# Shaping a minibinder against D,D-heptose 1,7-bisphosphate phosphatase

The target, from Myxococcota: MTPALFLDRDGTLIVDVGYPRDPALVEPIPGAIAALRELQAAYKLVIISNQSGIGRGLITEAEAQAVHERVVSVFDAAGVTFAGAYYCPHAPDASCRCRKPAPGLLLDAAAALGIDLQRSVMVGDKASDLAAGRAAGCGRVIGFNLDDDGDGSERVGTWSALVRCL

The starting binder, 68 residues long: QEFTERELKEFQRLKRFMRAVARARASSSGDDDSEEARAARLEAFRKWFQYTTFKYRYRRYRARQAAR

Predicted complex (target, then binder):
């Protein structure tokens, strides 16, 4: 079984634009491509994202599809291949098992991709990302541009800093 | 990245699921806006992201094998 780097999408991989509807606005965070080109030799790269705009009716299925396809194609053209992508489309009040901070998306990925969770890392820019990683049993959780709330978790401000600590 | 046997089996499972969804929608005689139908559409869409990512990887994998 292989370690994964579980990656929040908006605010970690790409610039956060709120409810992303337009694939033309997909823009990688500075340093992400260079870092992931290196890290993918040691980790399966897996997208883990809450997209509540779908369940709330703020983003159409076609818009969400176009944005996802653009994300995958932009990174692939730069030499970065995601092993999988796992999204929760539910509204926040939908009582689902997949919306972060619940671990469901990470557990699904681990079963499908043969991931060793204890050797895996969850990276995200929200407290719910770190909580989902802990609940899934990830060996490390790392906040990306996330204020320290006193929980003792690792924090980085750049992708180059993330590479150094992995 | 290589495709493992586990990953190929998962890709085929997702493909079968997406085909079943397509068949169910084709046999429906009209729009169904019930809560059950909306939940089923969201679940299918949740699986669609997983399927399409594997499909993208699979096309790239096949292209690399053909070039060798």
């Amino acid at each position: 079984m292989t370690p994964a780097l579980f990656l929040d999408r908006d605010g970690t991989l790409i610039v956060d634009v709120g409810y992303p509807r337009d694939p033309a606005l997909v823009e990688p965070i500075p340093g992400a491509i260079a870092a992931l080109r290196e890290l993918q030799a040691a980790y399966k790269l897996v997208i883990i994202s809450n997209q509540s705009g779908i369940g709330r009716g703020l983003i159409t299925e076609a818009e969400a599809q176009a944005v996802h396809e653009r994300v995958v194609s932009v990174f692939d053209a730069a030499g970065v291949t995601f092993a999988g992508a796992y999204y929760c489309p539910h509204a926040p009040d939908a009582s689902c098992r997949c919306r972060k901070p619940a671990p469901g998306l990470l557990l699904d990925a681990a079963a499908a991709l043969g991931i060793d969770l204890q050797r895996s890392v969850m990276v995200g820019d929200k407290a719910s990302d770190l909580a989902a990683g802990r609940a899934a049993g990830c060996g490390r959780v790392i906040g990306f541009n996330l204020d320290d709330d006193g929980d003792g978790s690792e924090r980085v401000g750049t992708w180059s800093a993330l590479v150094r600590c992995l | 990245q290589e495709f493992t046997e586990r990953e190929l089996k998962e890709f085929q499972r997702l493909k079968r699921f997406m085909r079943a969804v397509a068949r169910a929608r084709a046999s429906s005689s009209g729009d169904d806006d019930s809560e059950e139908a909306r939940a089923a559409r969201l679940e299918a869409f949740r699986k669609w992201f997983q399927y399409t990512t594997f499909k993208y990887r699979y096309r790239r994998y096949r292209a690399r094998q053909a070039a060798r």

The binder's second helix lies across the target's G84–Y87 strand, the neighboring loops and the helical stretch from E61 to D76. Its first helix reaches target K44 and A111–G114. Every structure and binding outcome here comes from computation, not experiment.

Each design mutates the parent, meaning the best binder so far. Mutations always name binder residues, and their contact partners belong to the target.

## The edges of the site

Binder E7, in the first helix, forms a salt bridge with target K44 and rests against L113. What is the expected effect of E7M?

Result: Binding is likely much impaired. Methionine only grazes K44, A83 and L113, and binder R57 loses its hydrogen bond to the A83 backbone. The missing charge pair is a plausible cause.

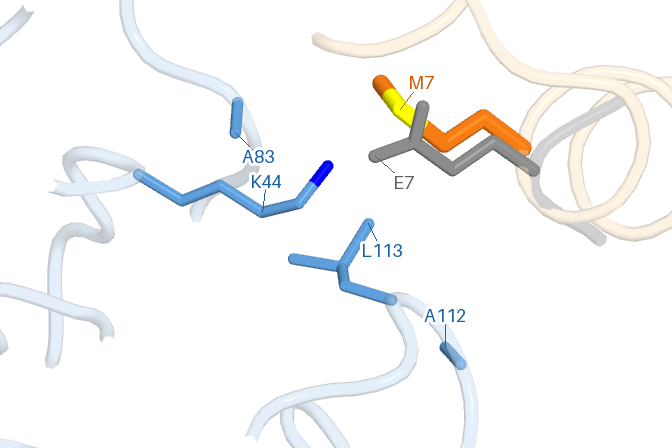
E7M near target K44, A83, A112 and L113, with the old side chain gray, the new one orange and target residues blue. Here and below, any dashes link polar atoms that lie close in one sampled model; the text counts only contacts that most of the models share.

Binder R6 hydrogen-bonds to the A111 backbone and lies against A112–G114, while R57, in the second helix, bonds to the A83 backbone and touches F82. Do R6E and R57K together gain or lose affinity?

Result: They lose a great deal of predicted affinity. Both backbone bonds disappear, as does the salt bridge from binder R46 to target D108. Arginine's long, hydrogen-bonding side chain may matter at either position.

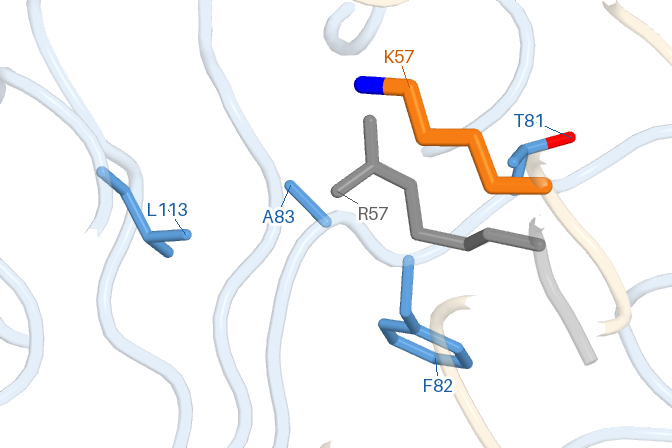
R57K beside target T81, F82, A83 and L113.

Binder R41, in the second helix, just brushes target E61. Does R41K tighten or loosen binding?

Result: Seemingly neither, in the model. Lysine finds no lasting partner, and there was probably little to lose.

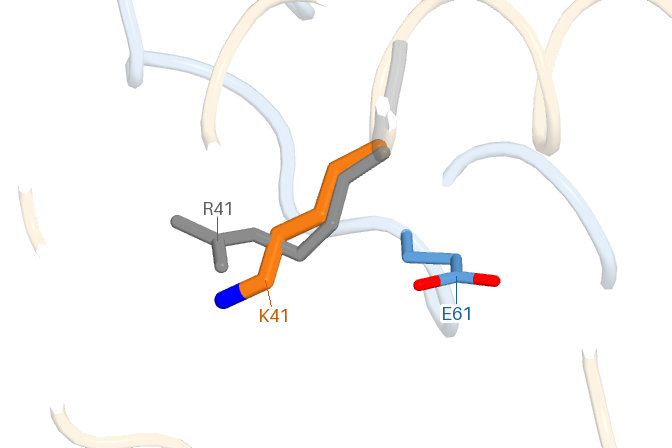
R41K near target E61.

## Along the second helix

Binder F54 leans on target L113, and R60 forms a salt bridge with D76. How should F54L with R60K compare with the parent?

Result: Binding is likely improved, and this design becomes the parent. L54 makes only glancing contact with A83 and L113, while K60 keeps the salt bridge and adds a hydrogen bond to T81. That bond may help, but neither mutation is tested alone.

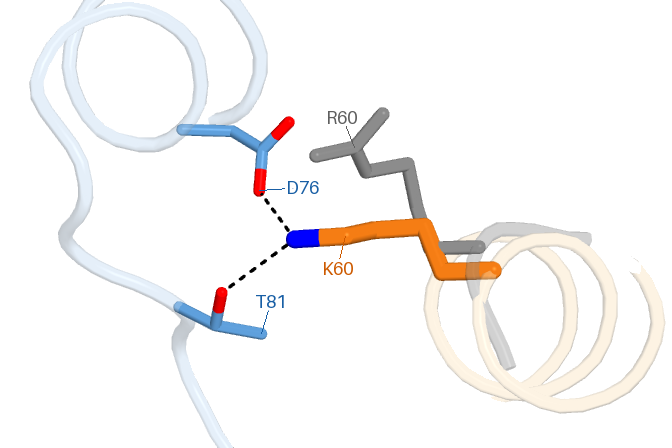
R60K with target D76 and T81.

Binder R57 still sits against target A83 and bonds to its backbone. What does R57L do to affinity?

Result: Predicted affinity falls. Leucine only skims T81–A83 and has no side-chain donor, which suggests the backbone bond is worth keeping.

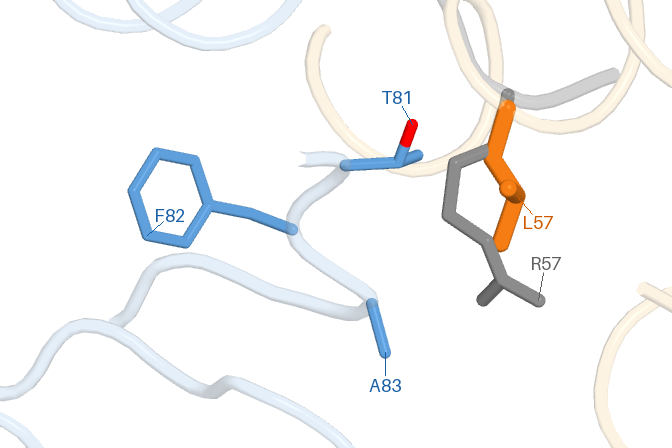
R57L beside target T81, F82 and A83.

Binder Q50 rests on target Y86. Is binding tighter or looser with Q50Y?

Result: Looser, by the look of the model. Tyrosine keeps the Y86 contact and adds a hydrogen bond to D108, while binder F49 leaves target A64. The contacts do not clearly explain the loss.

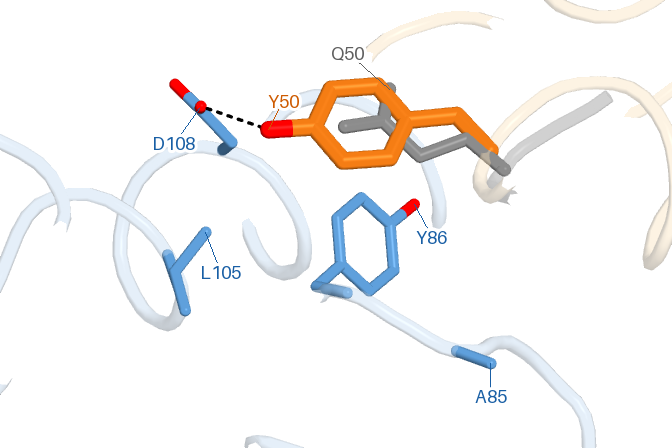
Q50Y among target A85, Y86, L105 and D108.

## Across both helices

Back in the first helix, binder E7 pairs with target K44 and touches L113. What should we expect from E7W?

Result: Binding is likely far weaker. Tryptophan hardly reaches L113 and forms no salt bridge, so hydrophobic bulk seems a poor substitute for the charge.

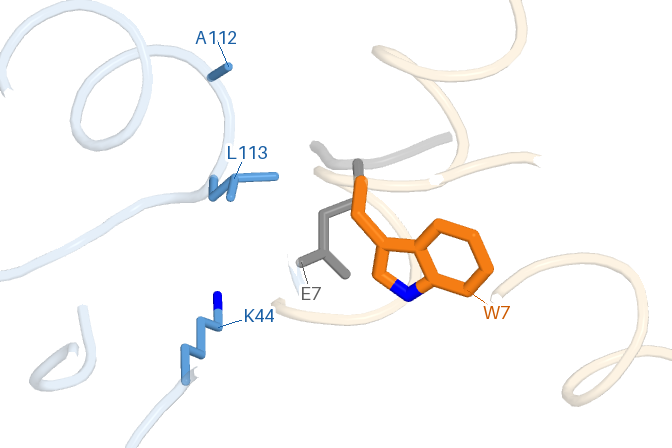
E7W near target K44, A112 and L113.

Binder R38, in the second helix, has no consistent partner. Does R38T change affinity?

Result: Predicted affinity is essentially unchanged. Threonine also stays clear of the target, so the position probably contributes little.

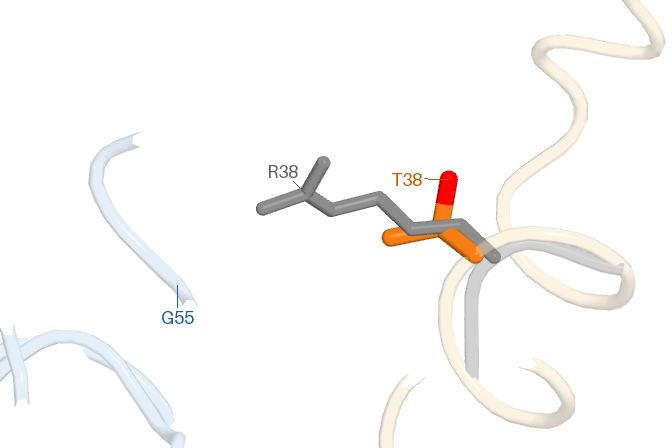
R38T near target G55.

Binder Q50 contacts target Y86, and L54 lightly touches A83 and L113. Do Q50Y and L54Y together tighten or loosen binding?

Result: Modelled binding is much looser. Y50 again bonds to D108 and Y54 settles against L113, but binder T53 loses target A85. Since Q50Y alone costs less, the ring at 54 appears to add a penalty, perhaps by shifting the helix.

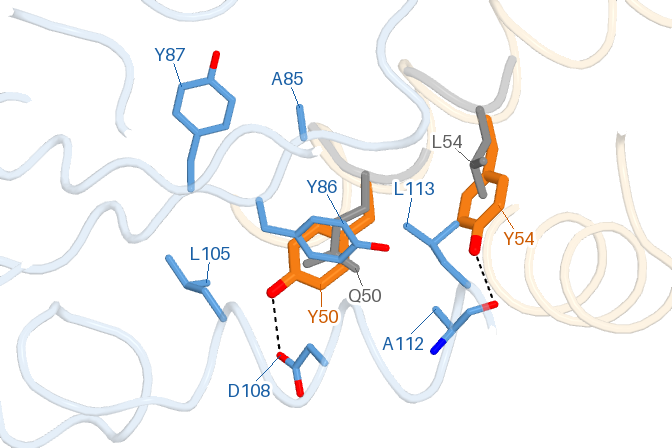
Q50Y and L54Y with target A85, Y86, Y87, D108 and L113.

With binder Q50 on target Y86, and K60 engaging D76 and T81, what is expected of Q50M plus K60R?

Result: Binding is likely impaired. Methionine holds Y86 and arginine holds D76, but the T81 hydrogen bond is gone. This fits an advantage for lysine, although Q50M could also be responsible.

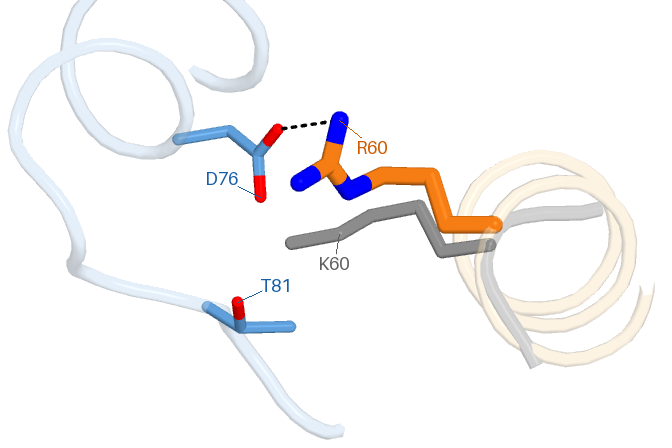
K60R with target D76 and T81.

In the first helix, binder E10 rests on target A112, and R25 pairs with E61. Do E10V and R25S gain or lose affinity?

Result: Neither, according to the prediction. Valine keeps the A112 contact, while serine gives up the salt bridge. That charge pair looks dispensable, unless valine offsets its loss.

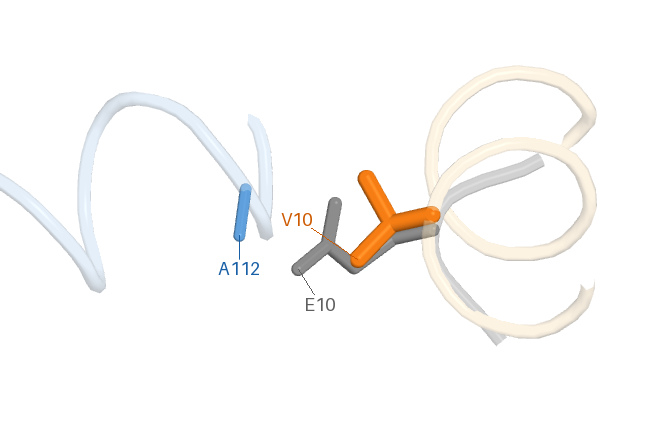
E10V beside target A112.

Binder E7 remains the partner of target K44 and L113. Does E7A tighten or loosen binding?

Result: Predicted binding loosens, though less than with methionine or tryptophan. Alanine loses both partners, and binder K60 loses its T81 bond. The missing salt bridge is common to all three substitutions and probably matters in each.

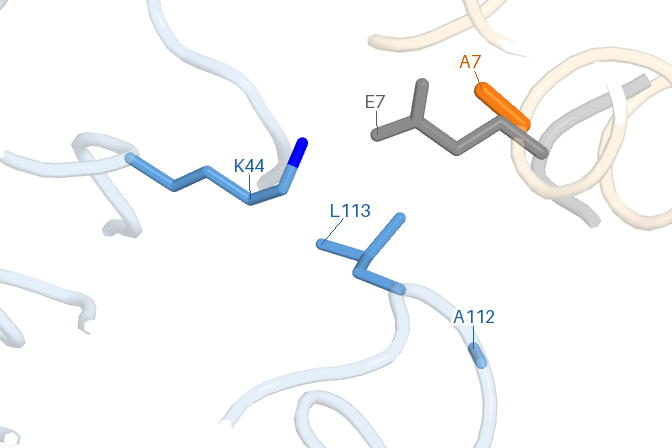
E7A near target K44, A112 and L113.

## The central patch and its rim

Binder F49, midway along the second helix, sits against target I54, A64, H68 and Y87. How is F49V expected to fare?

Result: Binding is likely improved, and this design becomes the parent. Valine touches H68, A85 and Y87, while binder F45, a turn away, leaves E61 and gains Y87 and P89. The smaller side chain may let the neighboring ring settle more snugly.

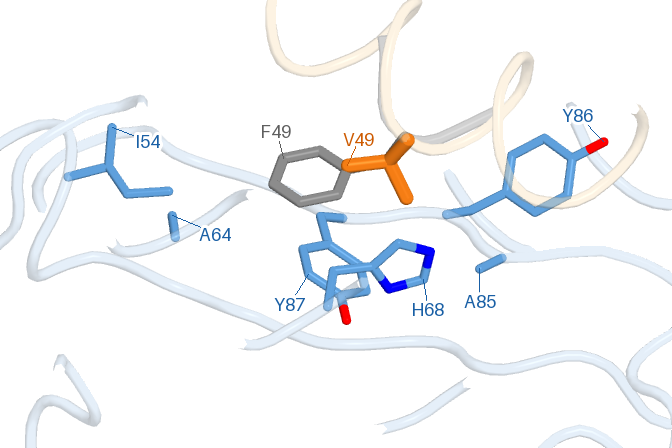
F49V among target I54, A64, H68, A85, Y86 and Y87.

Binder F45 now spans target I54, A64, Q65, Y87 and P89, with V49 against H68, A85 and Y87. What do F45I and V49T do to affinity?

Result: Predicted affinity drops sharply. Isoleucine reaches only I54 and E61, while threonine keeps H68 and Y87 and bonds to the A85 backbone. Lost aromatic packing or added polarity could each be the cause.

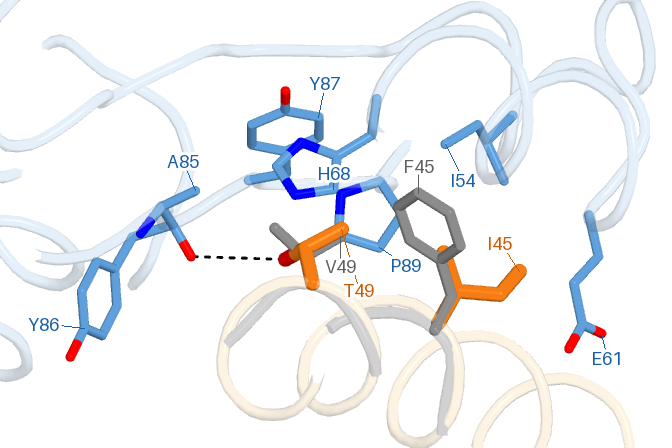
F45I and V49T with target I54, E61, H68, A85, Y87 and P89.

Binder L42 touches target P89, and Y56 touches V72. Is binding tighter or looser with L42H and Y56R?

Result: Seemingly neither, as modelled. Both contacts survive, and R56 adds a salt bridge to D76 while binder R25 loses its own to E61. Since binder K60 already pairs with D76, another positive charge may add little.

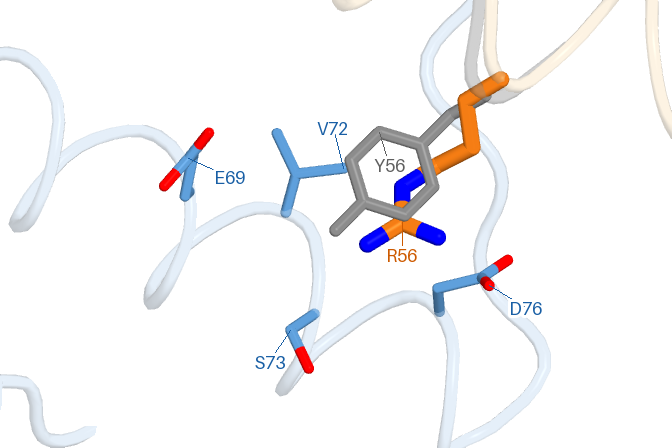
Y56R near target E69, V72, S73 and D76.

Binder R6 holds target A111–G114, and E7 holds K44 and L113. What is the expected outcome of R6S with E7D?

Result: Binding is likely much impaired. Neither new residue keeps hold of the target, and binder E10 leaves A112, despite new second-helix contacts with H68 and E69. Aspartate retains the charge but may lack the reach, though its effect cannot be separated from serine's.

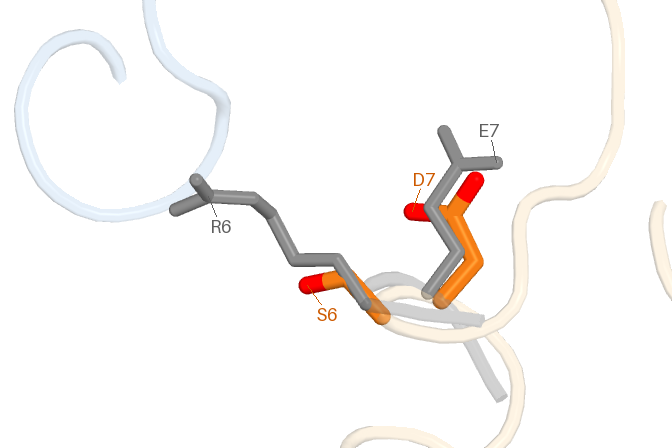
R6S and E7D, with the old binder laid onto the new pose and no target residue close enough to draw.

## What the target asks of a binder

The best design carries F49V, F54L and R60K, and is predicted to bind better than the start, with a confidently modelled interface.

Its sequence: QEFTERELKEFQRLKRFMRAVARARASSSGDDDSEEARAARLEAFRKWVQYTTLKYRYRKYRARQAAR

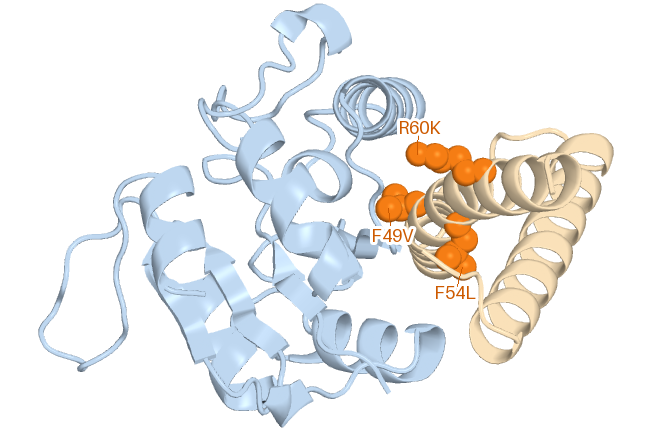
The final complex, target pale blue and binder pale orange, with side chains that differ from the start as orange spheres.

At the center, the predictions favor an aromatic ring at binder position 45 beside a small hydrophobic residue at 49, together covering the patch around target Y87. Binder W48 and T53 flank this pair at target H68, and R46 pairs with D108, but none of them is varied.

Around that core, the predictions favor long side chains with specific polar partners: binder E7 for target K44, R57 for the A83 backbone, and probably R6 for the A111 backbone and K60 for D76 and T81. Glutamine at 50 and leucine at 54 are the best-supported choices, while positions 10, 25, 38, 41, 42 and 56 tolerate the substitutions tried.

The predictions argue against replacing E7 or R57 with hydrophobic residues, shortening R6 and E7 together, combining F45I with V49T, or placing tyrosine at 50, especially alongside another at 54. An extra hydrogen bond or salt bridge does not by itself make a design better here.